A tyrosine in a loop of the target, UPF0125 protein USCGTAYLOR_01621 from Gammaproteobacteria, sits against the starting minibinder's first two strands. Every structure and binding effect here is computed, not measured.

Target: MEPGGNASVAIRVAYSTREEQVIIELSVPHGTTIQEAIQRSGILNRYPDIDLRRQGVGVFGQARALDYCPRTGDRIEIYRPLVLDPKEARRKRKKSI

Starting binder: GDDSIYIVFVNALPEDGDATMSVLERDDDDELILHTFKFRIKDGKIKILEARAEKLNKNGEVVKPETFDVNKKENVSFAELLIKAYLAQQ

The two are predicted to dock like this:
Amino acid sequence: MEPGGNASVAIRVAYSTREEQVIIELSVPHGTTIQEAIQRSGILNRYPDIDLRRQGVGVFGQARALDYCPRTGDRIEIYRPLVLDPKEARRKRKKSI
Amino acid sequence: GDDSIYIVFVNALPEDGDATMSVLERDDDDELILHTFKFRIKDGKIKILEARAEKLNKNGEVVKPETFDVNKKENVSFAELLIKAYLAQQ
């Protein structure tokens, strides 16, 4: 079978909990959004506590809106907020960066 | 901008053993720094084995990587704080 063009994109959806890390590979139609890709992956059924409106999502460490359309090779990441004071935490950071 | 620290990745945490944690800083200027920490848990104590920081561009590409000497206390306190905060939230 010959690919006829960019009709689908091959992506990954990644989520980590304290117990496990999950990476789900899937193909979605071109034009599929991050939100749709996450829904199609089945990861929300596996982790029903995920709330995409509260949690951020991104690609390779870059935050993206839920209507962003991923490209082949992208790894969609569902972020978990770390509850702490970011300014206090940064006082302990090495300043070389 | 959103001034936040996010957990991007943590592998499964053993009671004792080695783990990896990655966190993303995004400050009010949308500067992005991805930190990766390798650490060991033994008897409730955390030892940082590796600490790396990577400044990211808008495409998620690394533009300024740095690896820290983990034998220096000043280089590991940030990692220890973040790991302890994560563990306390479990």
């Amino acid at each position: 079978m010959e690919p006829g063009g960019n009709a689908s994109v091959a992506i990954r959806v990644a989520y980590s909990t304290r117990e496990e890390q999950v990476i789900i590979e899937l193909s979605v139609p071109h034009g599929t959004t991050i939100q749709e890709a996450i829904q199609r992956s089945g990861i929300l059924n596996r982790y029903p506590d995920i709330d995409l409106r509260r949690q951020g999502v991104g690609v390779f460490g870059q935050a993206r809106a839920l209507d962003y359309c991923p490209r082949t090779g992208d790894r969609i990441e569902i972020y978990r907020p770390l509850v702490l004071d970011p300014k206090e935490a940064r006082r302990k950071r090495k300043k070389s960066i | 901008g959103d001034d936040s620290i996010y957990i991007v990745f943590v592998n499964a945490l053993p009671e004792d053993g080695d783990a990896t944690m990655s966190v993303l800083e995004r400050d009010d200027d949308d500067e992005l720094i991805l930190h990766t920490f390798k650490f060991r848990i033994k008897d409730g104590k955390i030892k940082i084995l590796e600490a790396r920081a990577e400044k990211l561009n808008k495409n998620g590409e690394v533009v300024k990587p740095e690896t820290f000497d983990v034998n220096k206390k000043e280089n590991v306190s940030f990692a220890e704080l973040l790991i302890k905060a994560y563990l306390a939230q479990q």

That tyrosine is Tyr79. Swaps are always in the binder, and three-letter names mean target residues unless I say otherwise. Each design builds on the current lead, initially the starting binder.

The first design swaps valine 8 to tyrosine, leucine 32 to aspartate and phenylalanine 78 to aspartate. The valine, in the first strand, touches Tyr79; the leucine has no steady contact; the helical phenylalanine meets Ala89, Lys92 and Arg93. The predicted outcome is a loss, with no reliable pose. Crowding at 8 or lost packing at 78 could be responsible.

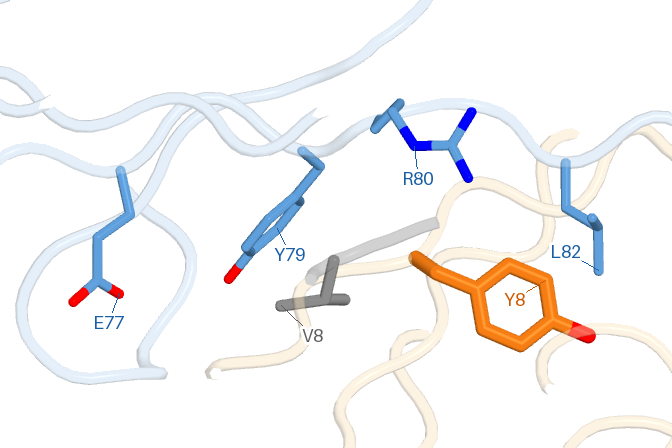
Valine 8 to tyrosine near Tyr79 and Leu82, with the old side chain gray, the new one orange and target residues blue. In every panel, a dashed line is a polar contact in that particular model; some don't hold up in repeat predictions, and the text doesn't count them.

Next come isoleucine 7 to glutamine and leucine 81 to tyrosine. The isoleucine pairs backbones with Arg80 and touches Leu82, while the helical leucine meets Ala89 and Lys92. These swaps should raise binding, the model says, and they become the current lead. The pose shifts: glutamine hydrogen-bonds to the Arg54 and Gly56 backbones, tyrosine additionally reaches Leu84 and Glu88, and binder positions 8 and 6 now pair with Arg80 and Leu82. Either swap could be helping.

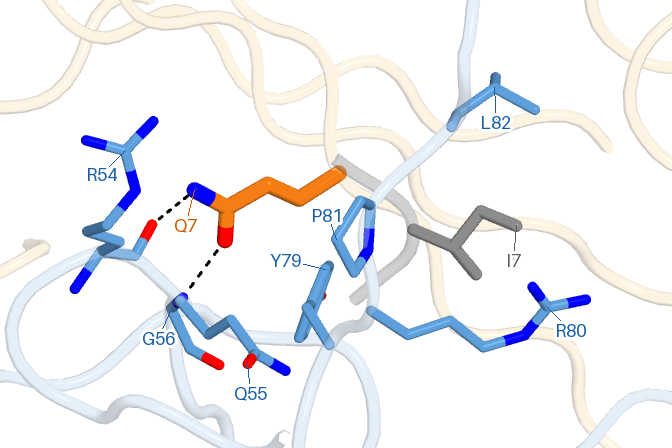
Isoleucine 7 to glutamine near Arg54, Gly56 and Arg80, with the old binder laid onto the new pose.

Now take valine 8 to tyrosine, phenylalanine 9 to isoleucine and tyrosine 86 to glutamate. Positions 8 and 86 both rest against Arg80 and Leu82, and 9 against Ala14, Glu77 and Tyr79. The trio is predicted to weaken binding sharply, and no dependable pose emerges. Bulk at 8 is a suspect again, though two aromatic contacts also go.

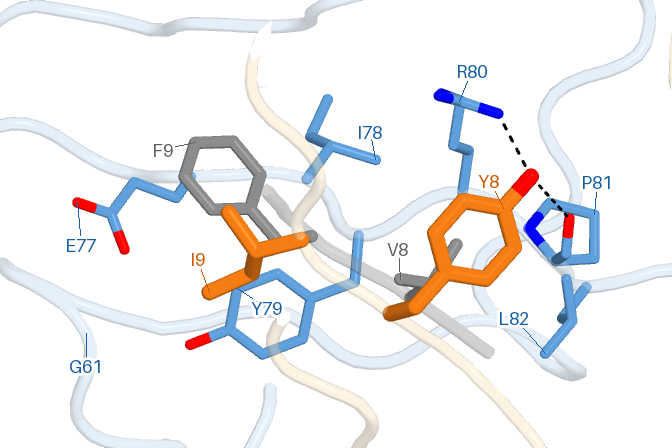
Phenylalanine 9 to isoleucine and valine 8 to tyrosine near Glu77, Tyr79 and Arg80.

In the binder's helix, asparagine 75 to aspartate accompanies glutamate 80 to leucine. The asparagine grazes Lys94, and the glutamate has no lasting partner. So here's the deal: predicted binding is about the same. Neither newcomer holds a contact, suggesting both positions are peripheral.

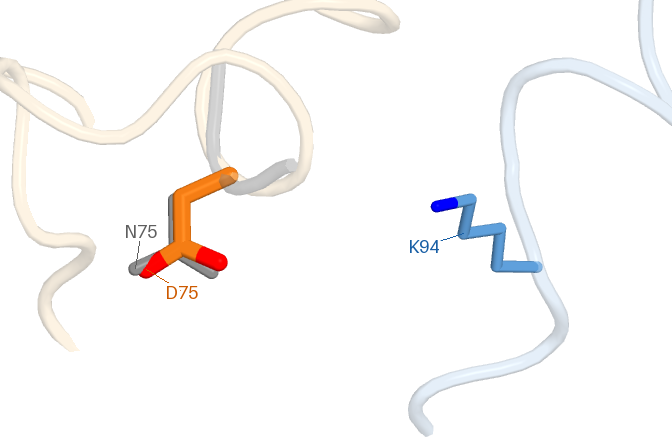
Asparagine 75 to aspartate near Lys94.

Another design combines aspartate 2 to tyrosine, asparagine 59 to isoleucine and glutamate 74 to glutamine. The aspartate salt-bridges Arg90; the others skim Arg64 and Lys94, respectively. The set appears binding-neutral in the model. Tyrosine finds Gln55 and Gly56 and glutamine finds Ser96, perhaps offsetting the lost bridge.

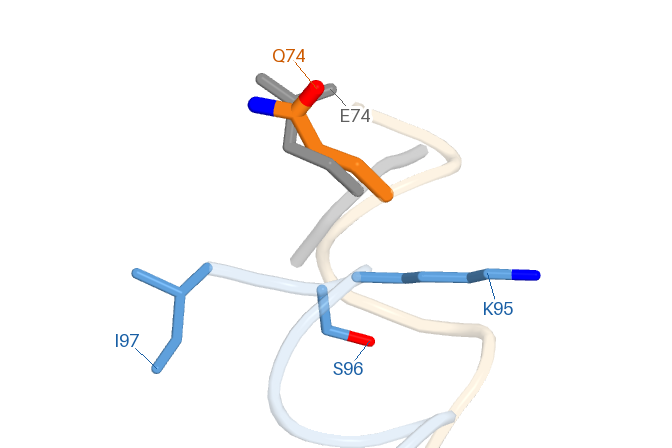
Glutamate 74 to glutamine near Lys95, Ser96 and Ile97.

Valine 8 to glutamate comes with arginine 26 to serine. The valine pairs with Arg80 and touches Leu82, while the arginine has no steady contact. Against the current lead, the predicted outcome is a large loss, without a trustworthy pose. A long, charged side chain probably fits poorly where the backbones meet, although the serine could contribute.

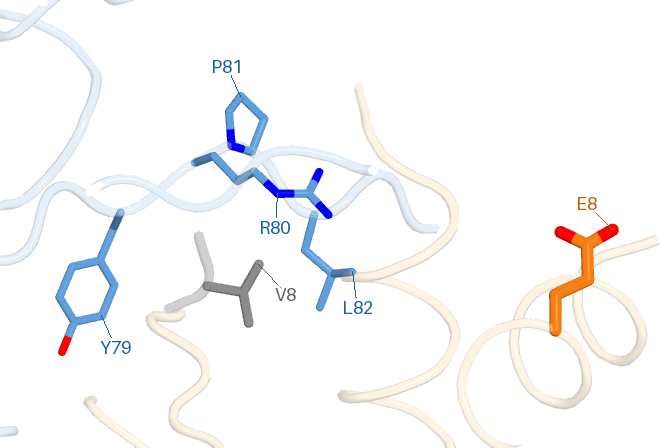
Valine 8 to glutamate near Arg80 and Leu82, with the variant laid onto the earlier pose.

Consider glutamine 7 to glycine, glutamate 74 to alanine and glutamine 90 to aspartate. Position 7 bonds to Arg54 and Gly56, 74 brushes Lys94, and the backbone of 90 bonds to Arg18. Introducing these is expected to lower binding. The hydrogen bonds at 7 and 90 disappear. Glycine, a poor strand former with no side chain, is my main suspect.

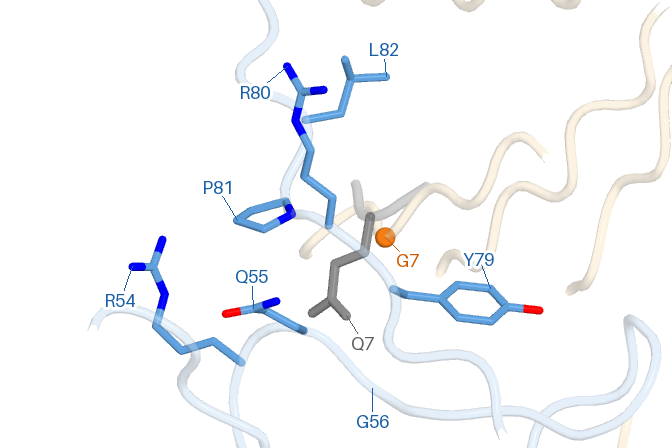
Glutamine 7 to glycine near Arg54, Gln55 and Gly56.

Phenylalanine 9 to glutamate, alone, replaces the ring lying against Ala14, Glu77 and Tyr79. Computation predicts much weaker binding. The glutamate loses Ala14 and puts its negative charge beside Glu77, so repulsion probably compounds the poorer packing.

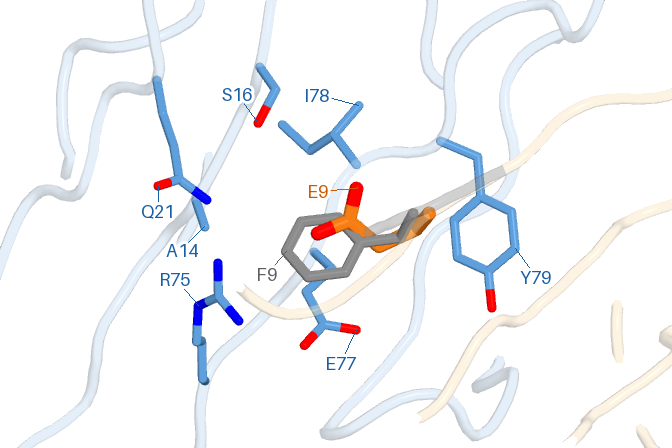
Phenylalanine 9 to glutamate near Ala14, Glu77 and Tyr79.

Leucine 34 to arginine is paired with phenylalanine 68 to tyrosine. The leucine, in the third strand, contacts Gln62 and Tyr79; the phenylalanine grazes Ser96. This variant is modelled to bind far worse. Tyrosine reaches Ile97, but arginine keeps only Gln62, and binder Ser22 also leaves Tyr79. Thinner cover around that ring is a plausible cause.

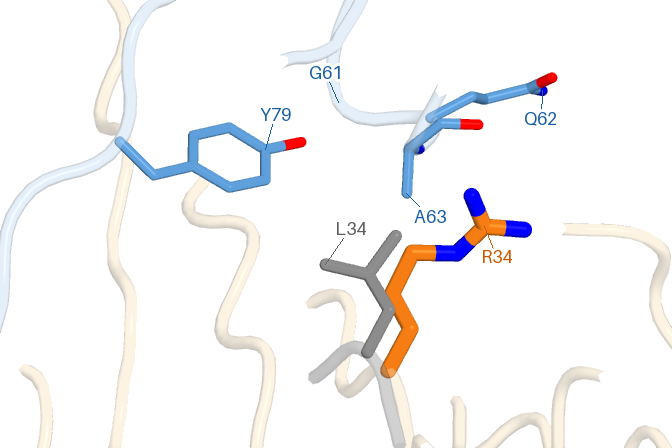
Leucine 34 to arginine near Gln62 and Tyr79.

Back in the helix are tyrosine 81 to leucine and leucine 82 to valine. Both touch Leu84; the tyrosine also meets Glu88, Ala89 and Lys92, and the leucine meets the target's Leu82. Together they appear neutral for predicted binding. Position 81 loses Leu84 and valine makes only glancing contact. That tolerance hints that glutamine 7 drove the earlier gain.

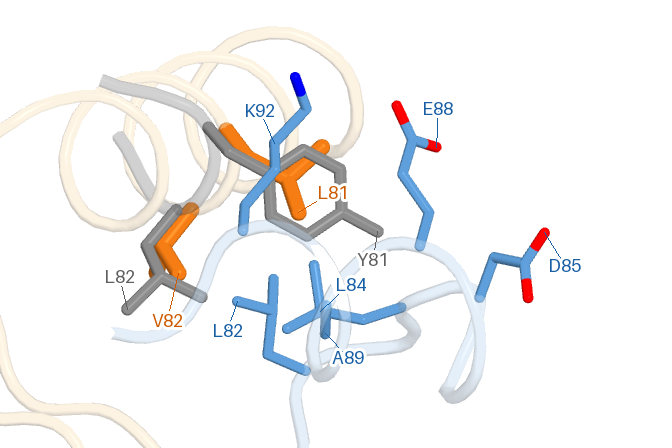
Tyrosine 81 to leucine and leucine 82 to valine near Leu84, Ala89 and Lys92.

Glycine 60 to tyrosine changes a loop residue that just reaches Ala63. The predicted outcome is a large gain, making this the current lead. The ring lies against Ala63, Arg64 and Ala65, presumably burying surface that glycine leaves open. As the only swap, it earns the credit.

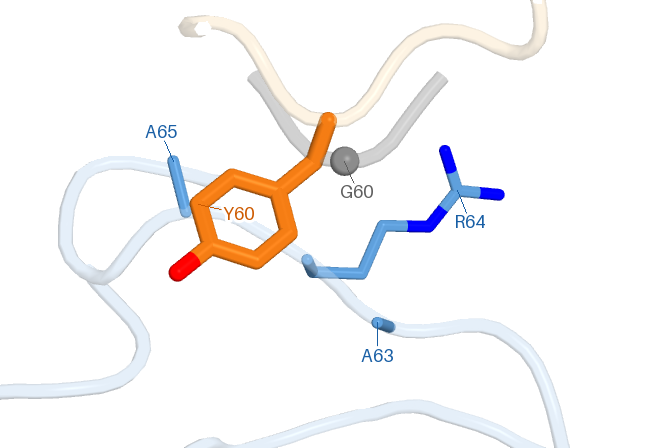
Glycine 60 to tyrosine near Ala63, Arg64 and Ala65.

Glutamate 66 to leucine removes a fifth-strand side chain that hydrogen-bonds to Ser96. This is expected to leave binding essentially intact. Leucine finds no steady partner, while binder Ser77 gains a bond to Lys92. The original bond looks dispensable.

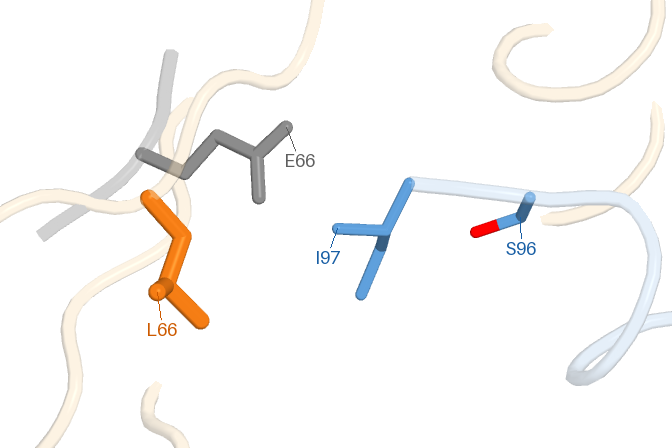
Glutamate 66 to leucine near Ser96 and Ile97.

Next are leucine 13 to proline and tyrosine 60 to glycine, loop residues touching Glu20 and the Ala63 to Ala65 stretch, respectively. They are predicted to weaken binding greatly. Neither replacement keeps a contact. Removing the helpful tyrosine could explain that, though proline may add to it.

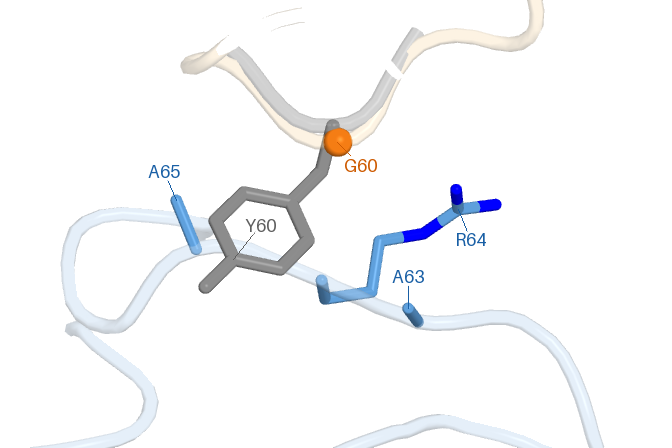
Tyrosine 60 to glycine near Ala63, Arg64 and Ala65.

Then we have phenylalanine 9 to leucine, alanine 12 to phenylalanine and leucine 34 to asparagine. Position 9 covers Ala14, Glu77 and Tyr79, 12 grazes Gln21, and 34 meets Gln62 and Ala63. Here the model says binding gets worse. The new ring rests on Gln21 and asparagine bonds to Tyr79 and the Gly61 backbone, but leucine misses Ala14. The polar bonds apparently cannot repay the lost nonpolar packing.

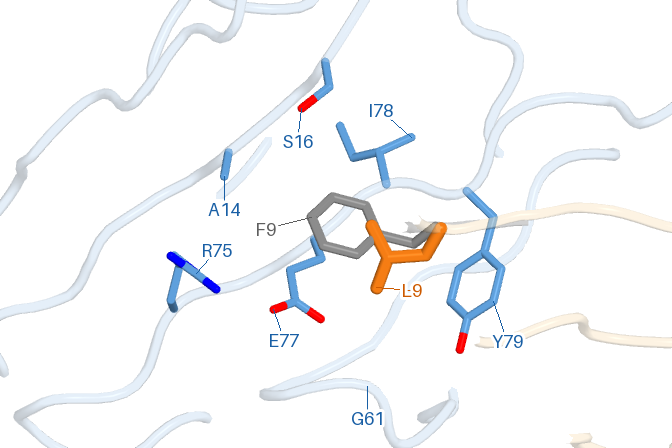
Phenylalanine 9 to leucine near Ala14, Glu77 and Tyr79.

Phenylalanine 9 to leucine and leucine 34 to asparagine return with glutamate 66 to leucine, starting from those same contacts and the Ser96 bond. This combination appears to strongly disfavor computed binding. The pose shifts, position 9 keeps only Tyr79, and asparagine loosely brushes its neighbors. Since the swap at 66 is neutral alone, 9 and 34 are the likelier causes.

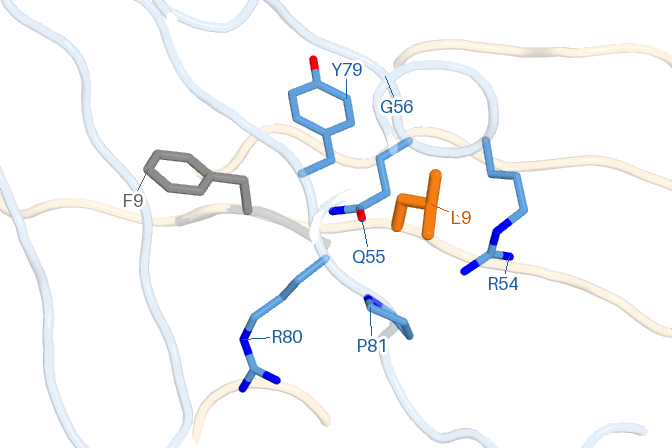
Phenylalanine 9 to leucine with Tyr79, Arg80 and Pro81 drawn, and the old binder laid onto the new pose.

Now come valine 8 to alanine, asparagine 11 to leucine and alanine 12 to phenylalanine. The valine pairs with Arg80 and touches Leu82; both loop residues skim Gln21, and the asparagine also Arg75. The predicted outcome is a gain, and all three enter the current lead. Alanine preserves valine's contacts, leucine meets Ile23 and Arg75, and phenylalanine covers Gln21 and Ile23 while its backbone bonds to Gln21. Nonpolar cover over Ile23 may be the benefit, but no swap is isolated.

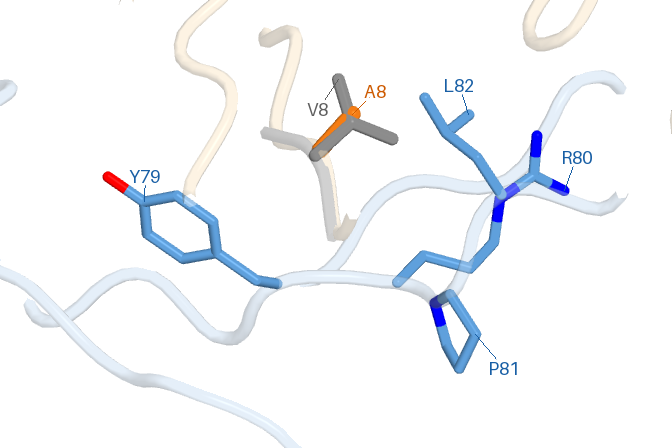
Valine 8 to alanine near Arg80 and Leu82.

Take aspartate 3 to glutamate, phenylalanine 9 to tyrosine and leucine 56 to arginine. Positions 3 and 56 lightly touch Pro86 and Ala63, respectively, and 9 sits on its usual patch. These are expected to lower binding steeply. Glutamate holds no contact, and tyrosine keeps the ring's partners. Arginine bonds to Gln62 and the Ala63 backbone but nears the like-charged Arg64. That repulsion, or a hydroxyl in a snug site, could be the cost.

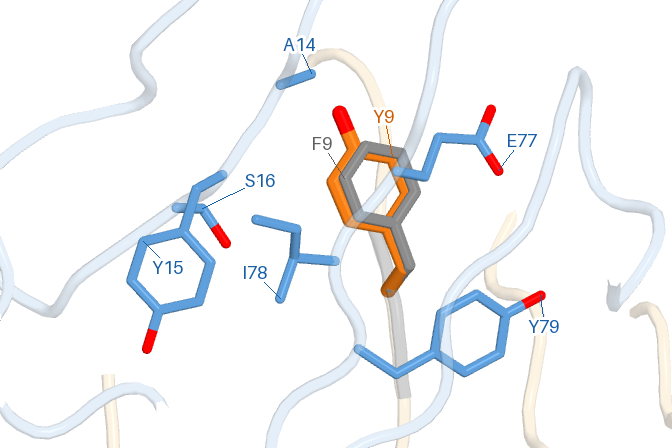
Phenylalanine 9 to tyrosine near Ala14, Glu77 and Tyr79.

The overall best carries glutamine 7, alanine 8, leucine 11, phenylalanine 12, tyrosine 60 and tyrosine 81. Its modelled interface is confident, and its predicted binding far exceeds the starting binder's.

Best design: GDDSIYQAFVLFLPEDGDATMSVLERDDDDELILHTFKFRIKDGKIKILEARAEKLNKNYEVVKPETFDVNKKENVSFAEYLIKAYLAQQ

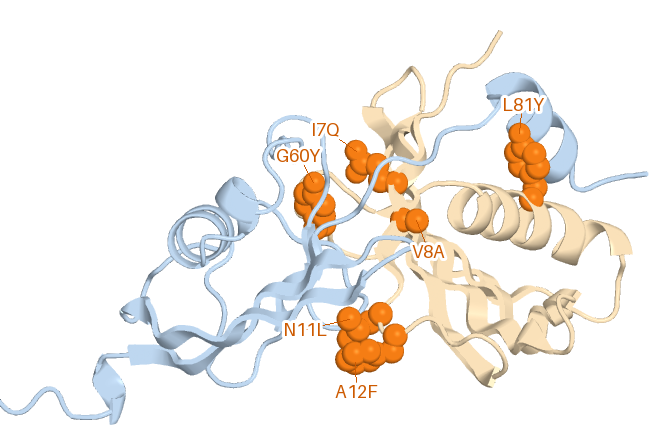
The final complex, with the target pale blue, the binder pale orange and changed side chains as orange spheres.

So what does this target want? The predictions favor a binder strand whose positions 6 and 8 pair backbones with Leu82 and Arg80, with a small nonpolar side chain at 8. They favor glutamine at 7 reaching the Arg54 and Gly56 backbones, and phenylalanine at 9 and leucine at 34 around Tyr79. Farther out, they reward tyrosine at 60 against Ala63 to Ala65, and probably nonpolar bulk at 11 and 12 over Ile23. Helix positions 78 and 81 supply large side chains against the target's helix around Lys92, with either tyrosine or leucine acceptable at 81.

Avoid acid at 9 beside Glu77 and a bare glycine at 60. On less direct evidence, the predictions also discourage other replacements at 9, bulk or charge at 8, glycine at 7, polar residues at 34, and positive charge at 56 beside Arg64.